Designing a minibinder for mitochondrial glutaredoxin-2

The target is mitochondrial glutaredoxin-2: MGGTVSDEVKLMVKNEIESHKVMVFSKTTCPYCVMAKNALKDAGVPYEVMELDQRSDGGQIQQVLQDITGASTVPRVFINGKCIGGGTETKAMQKNGQLLKLFQA

The starting minibinder is: PNLAALRGMTSREFFRAIMRAIRFLIRRGASARRIIRTVRRLYRRYLRANRIAPSRRRRRFLREVIELIRRKVAEHRRRHQ

All structures and effects on binding described here are computed predictions, and none has been checked by experiment.

1. The starting design is the first reference, and the first variant adds F61S+E64Q to its third helix. Binder F61 rests against target L11 and N15, while E64 touches L11 and forms a salt bridge with target K14. The pair is predicted to impair binding. S61 and Q64 only graze the target. Losing the aromatic ring, the charge pair or both could be responsible.

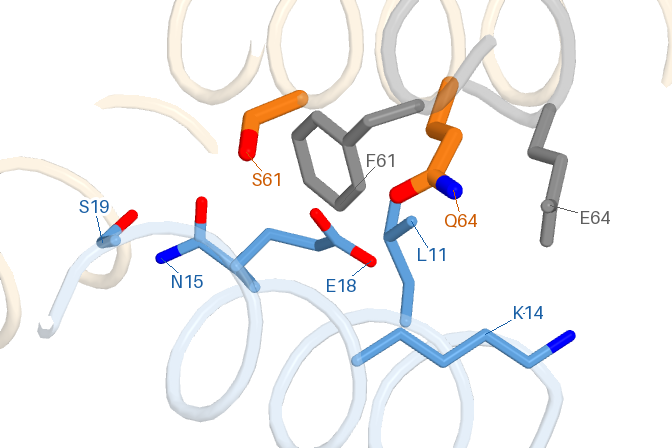
F61S+E64Q, with the old side chains in gray, the new ones in orange and target L11, K14, N15, E18 and S19 in blue. Only one of the repeated predictions is pictured each time, with dashes for its possible hydrogen bonds; the discussion ignores those that don't recur across predictions.

2. S11H+L68M changes two binder helices. S11, in the first, makes a backbone hydrogen bond to target N15, and L68, in the third, lies against target D7 and L11. This variant scores below the reference. H11 keeps that bond, adds hydrogen bonds to target S19 and touches H20, while M68 keeps the leucine's partners. The contacts do not explain the decline.

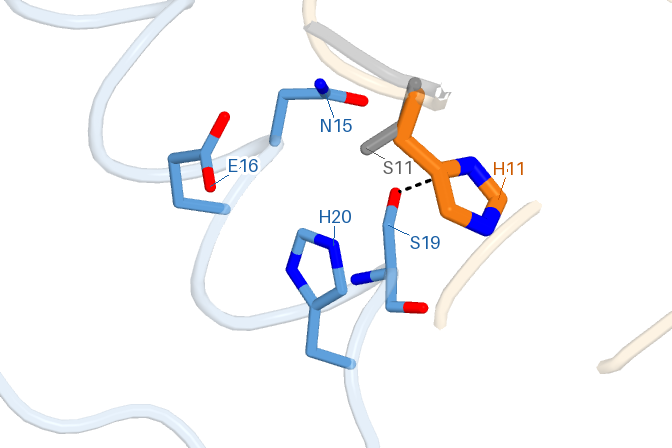
Binder S11H beside target N15, E16, S19 and H20.

3. R45L replaces an arginine in the binder's second helix that has no lasting contact with the target. Predicted binding is about the same, and the substitution is not kept. The leucine does not engage the target either, which probably explains why losing the charge matters little.

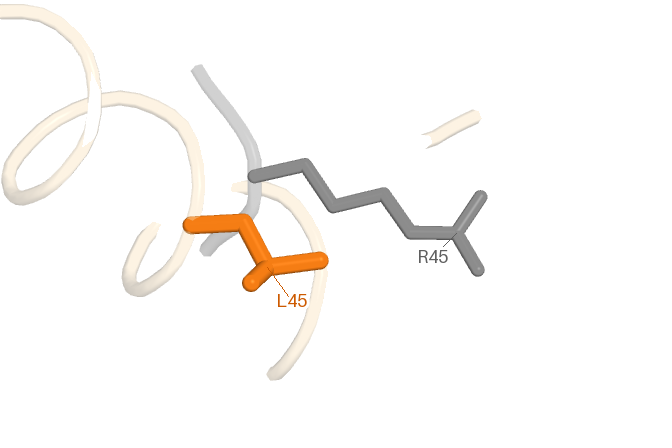
Binder R45L, with no target residue near enough to be drawn.

4. In R58L+F61H, the binder residues replaced are R58, which forms a salt bridge with target E18, and F61, which covers target L11 and N15. The variant is expected to be a weaker binder. L58 finds no regular partner, and H61 holds on to N15 but loses L11. As in variant 1, a smaller, more polar residue at 61 may cover the target's leucine poorly, though neither variant isolates that effect.

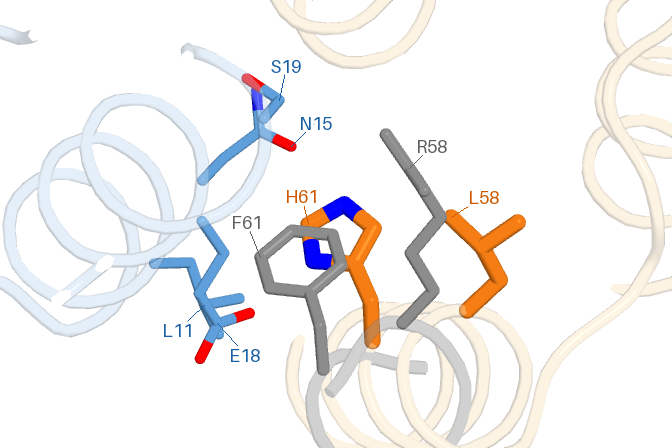
Binder R58L+F61H near target L11, N15, E18 and S19.

5. F15M alters the binder's first helix, where the phenylalanine sits among target E8, L11, M12 and N15. It scores far below the reference. The complex can no longer be modeled reliably, so the methionine's contacts are unknown. Methionine is hydrophobic but slim and flexible, which suggests that this site needs the broad, rigid face of a ring.

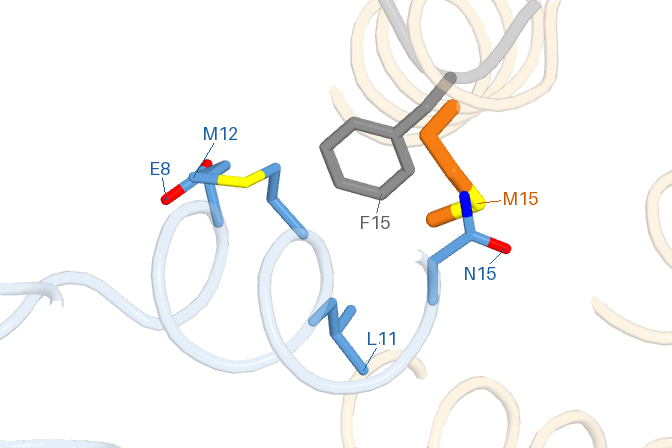
Binder F15M with target E8, L11, M12 and N15.

6. F15L puts a branched side chain in place of the same ring, next to target E8, L11, M12 and N15. The substitution is predicted to impair binding. L15 still reaches L11, M12 and N15 but loses E8, and binder R12 loses its hydrogen bond to the backbone of target V49. Leucine fares better than methionine, yet probably fills the site less completely than phenylalanine.

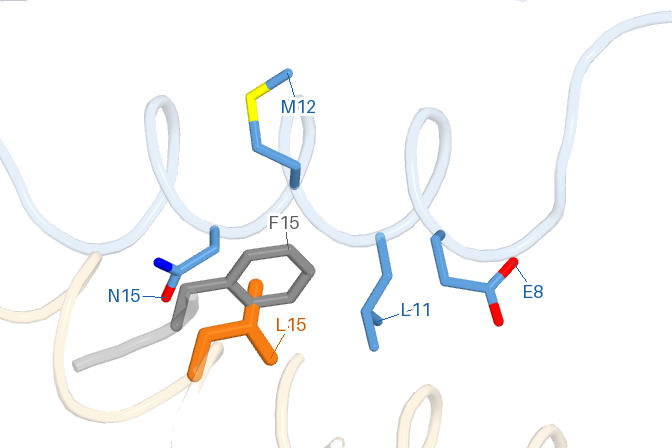
Binder F15L with target E8, L11, M12 and N15.

7. L68R introduces a positive charge where the binder's leucine meets target D7 and L11. This variant is expected to be a much weaker binder, and its placement on the target is uncertain. Although arginine could in principle pair with D7, the position also faces the nonpolar L11. Stripping water from a charged group there is a likely cost.

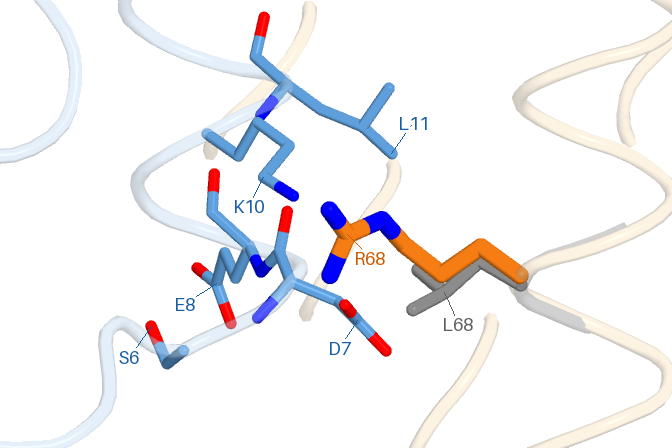
Binder L68R laid onto the earlier design's pose, near target S6, D7, E8, K10 and L11.

8. M19H+R71Y replaces binder M19, which leans on target E8 from the first helix, and R71, which forms a salt bridge with target D7 from the third. Together they are predicted to impair binding severely, and no dependable arrangement of the complex emerges. Tyrosine cannot supply the charge that pairs with D7, and histidine may pack less well than methionine, but their shares of the loss cannot be separated.

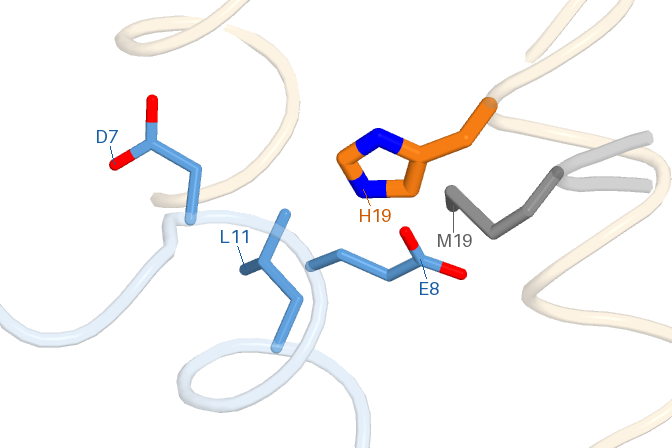
Binder M19H beside target D7, E8 and L11.

9. L68F exchanges the binder leucine lying against target D7 and L11 for an aromatic residue. The variant scores above the reference and takes its place. F68 keeps both partners and also reaches target E8, while binder F61 gains contact with target K14, V65 with L11, and R57 with N80. A large, flat, uncharged side chain seems to cover this part of the target helix better than leucine does.

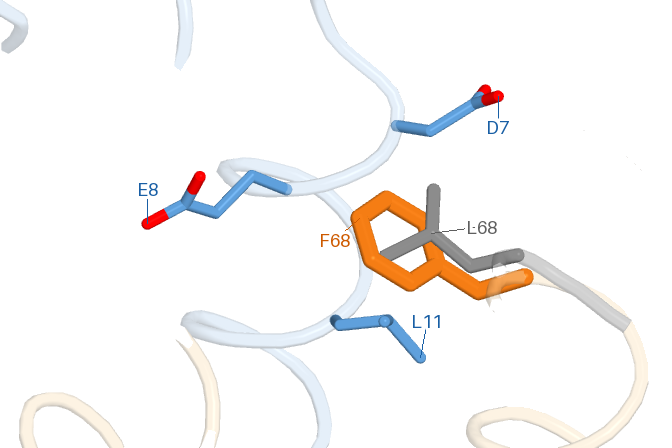
Binder L68F beside target D7, E8 and L11.

10. With F68 in place, the next variant adds L42A+E64S. Binder L42, in the second helix, has no regular target partner, while E64 lies against target K14 and forms a salt bridge with it. The result is roughly level with the reference, and neither substitution is kept. S64 only brushes L11 and K14. New salt bridges from binder R60 to target E18 and from binder K72 to target D7 may compensate, or the original bridge may be worth little.

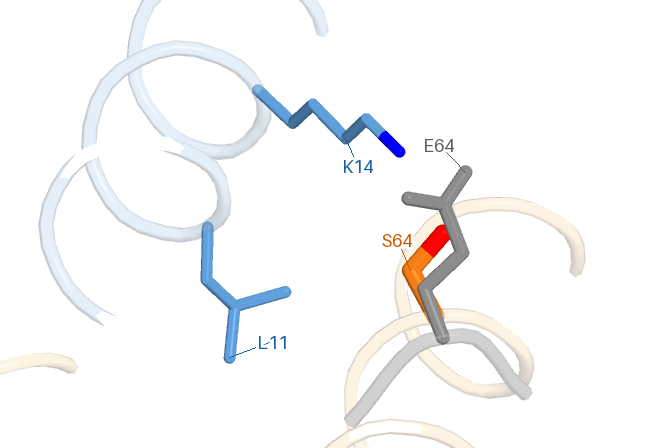
Binder E64S next to target L11 and K14.

11. M19Y+R60K changes the binder methionine that touches target E8, along with a third-helix arginine that has no consistent contact in the reference. The variant is expected to be a stronger binder and becomes the reference. Y19 spans target E8 and L11, and K60 forms a salt bridge with target E18. Binder R58 also picks up target S19, although some contacts disappear, including the bridge from binder R23 to E8. Another ring against L11 and the new charge pair are both plausible contributors.

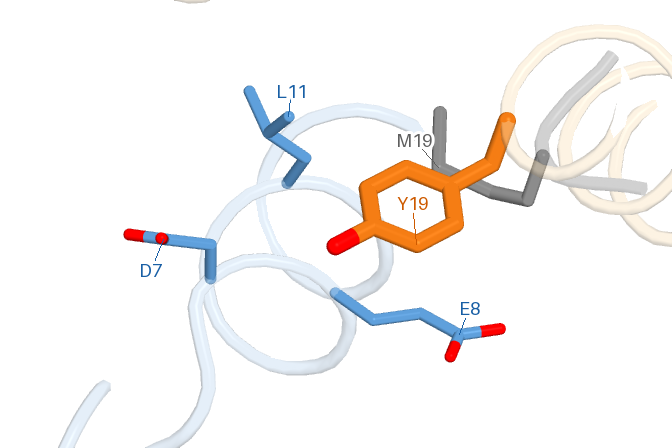
Binder M19Y beside target D7, E8 and L11.

12. Y19L+S55T replaces the binder tyrosine that spans target E8 and L11, plus a loop serine with no stable hold on the target. This combination scores below the reference. L19 touches E8 but not L11, T55 just skims target E18, and binder K60 loses its salt bridge to E18. The result fits the idea that a ring at 19 helps by reaching L11, though the loop substitution could also contribute.

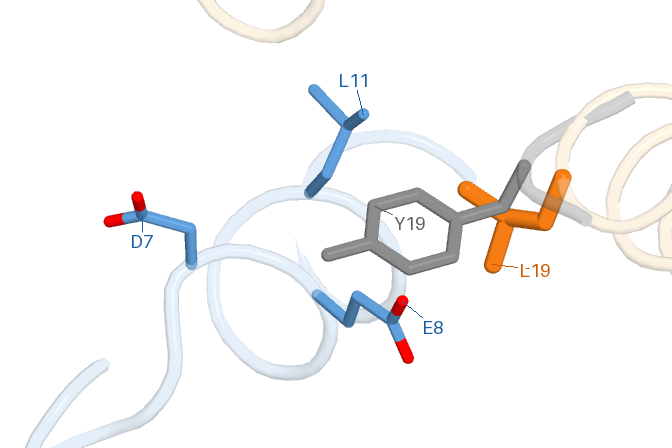
Binder Y19L beside target D7, E8 and L11.

13. R58H acts on a binder arginine that now rests on target S19 and hydrogen bonds to its side chain and backbone. Predicted binding hardly changes, so the reference keeps R58. H58 makes no persistent contact, while binder K60 settles against target E18. The bonds to S19 appear dispensable, perhaps because water can satisfy those polar groups about as well.

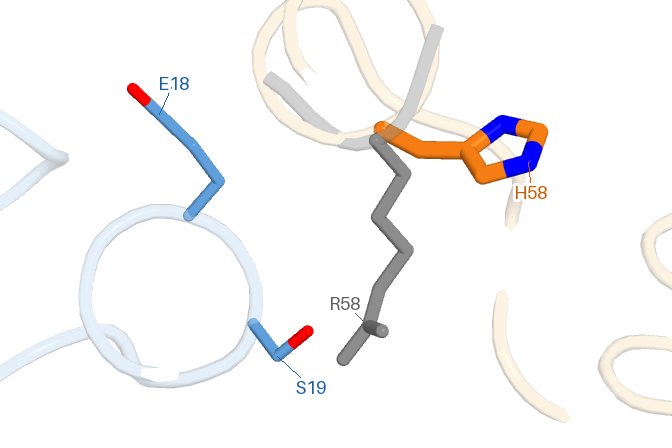
Binder R58H near target E18 and S19.

14. E64S now comes alone, replacing the binder glutamate that pairs with target K14. The variant scores about level with the reference and is not carried forward. S64 makes only glancing contact with L11 and K14; binder F61 loses target L11, and F15 regains target E8. Together with variant 10, this suggests that the K14 salt bridge adds little, as is common for charge pairs near solvent.

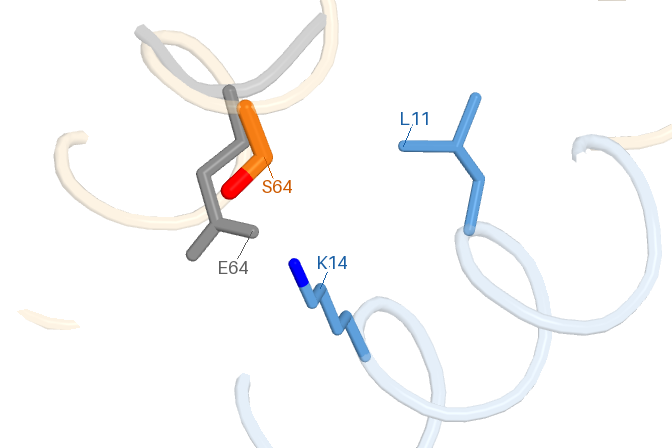
Binder E64S next to target L11 and K14.

15. E64S+V65A changes the same partner of target K14 together with its binder neighbor V65, which has no sustained target contact in the reference. The pair is predicted to impair binding. S64 again skims L11 and K14, and A65 scarcely reaches L11. Since E64S alone is neutral, V65A is implicated, at least in this combination. Valine touches L11 in some earlier variants and may support the surrounding packing, but the contacts give no clear explanation.

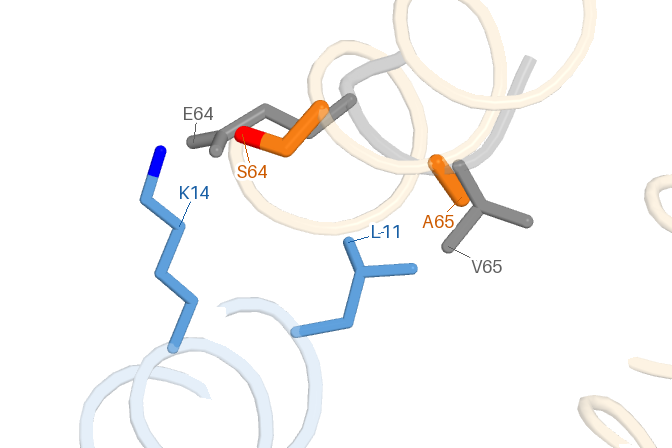
Binder E64S+V65A next to target L11 and K14.

16. F15L+F68I swaps two binder rings for branched aliphatic side chains. In the reference, F15 sits against target L11, M12 and N15, and F68 against D7 and L11. The variant is expected to be a far weaker binder, with no trustworthy placement on the target. F15L alone has a milder effect on the starting design, so removing both rings probably leaves too little packing around L11. F68I is not tested separately.

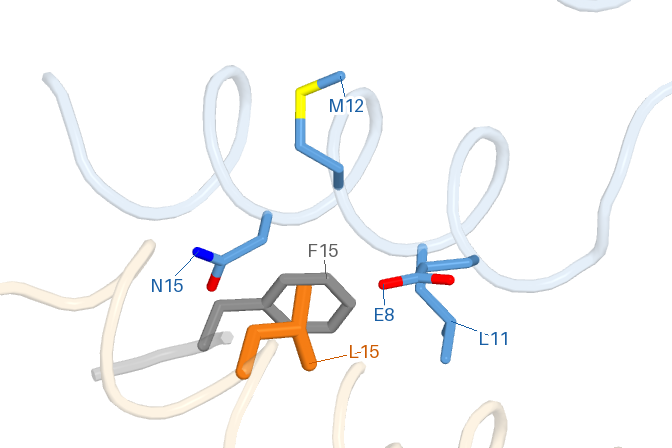
Binder F15L with target E8, L11, M12 and N15.

The best design is variant 11, which carries M19Y+R60K+L68F. Its interface is modeled with confidence, and it is expected to be a much stronger binder than the starting design.

Its sequence is: PNLAALRGMTSREFFRAIYRAIRFLIRRGASARRIIRTVRRLYRRYLRANRIAPSRRRRKFLREVIEFIRRKVAEHRRRHQ

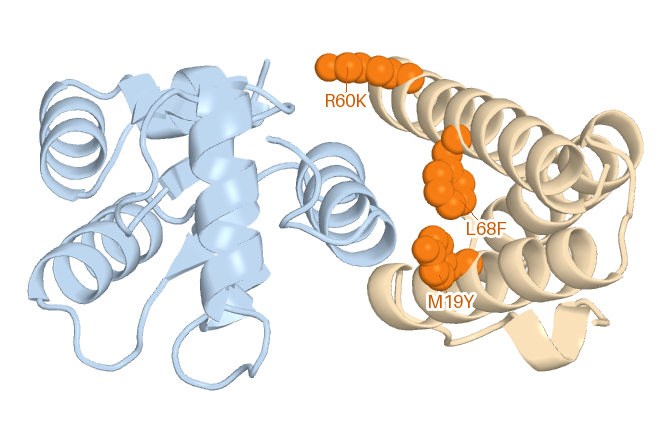
The whole final complex, with the target in pale blue, the binder in pale orange and the side chains that differ from the start as orange spheres.

The predictions favor a binder that surrounds target L11 with aromatic side chains: F15 and Y19 from the first helix, and F61 and F68 from the third. The evidence is most direct at 15 and 68, where single substitutions favor phenylalanine over leucine. Support for the rings at 19 and 61 comes only from paired substitutions. Valine also appears preferable to alanine at binder position 65.

Around this core, the favored design meets the target's acidic residues with positive charges. Binder R12 pairs with target E16 and E48, R16 with E8, K60 with E18, and R71 and K72 with D7, although none of these pairs is tested alone. There is more freedom at binder positions 45, 58 and 64, where leucine, histidine and serine, respectively, leave predicted binding about the same.

The predictions argue against trading the core rings for smaller or more flexible side chains, placing arginine at 68, or combining histidine at 19 with tyrosine at 71. Above all, they favor keeping the surface around target L11 closely covered.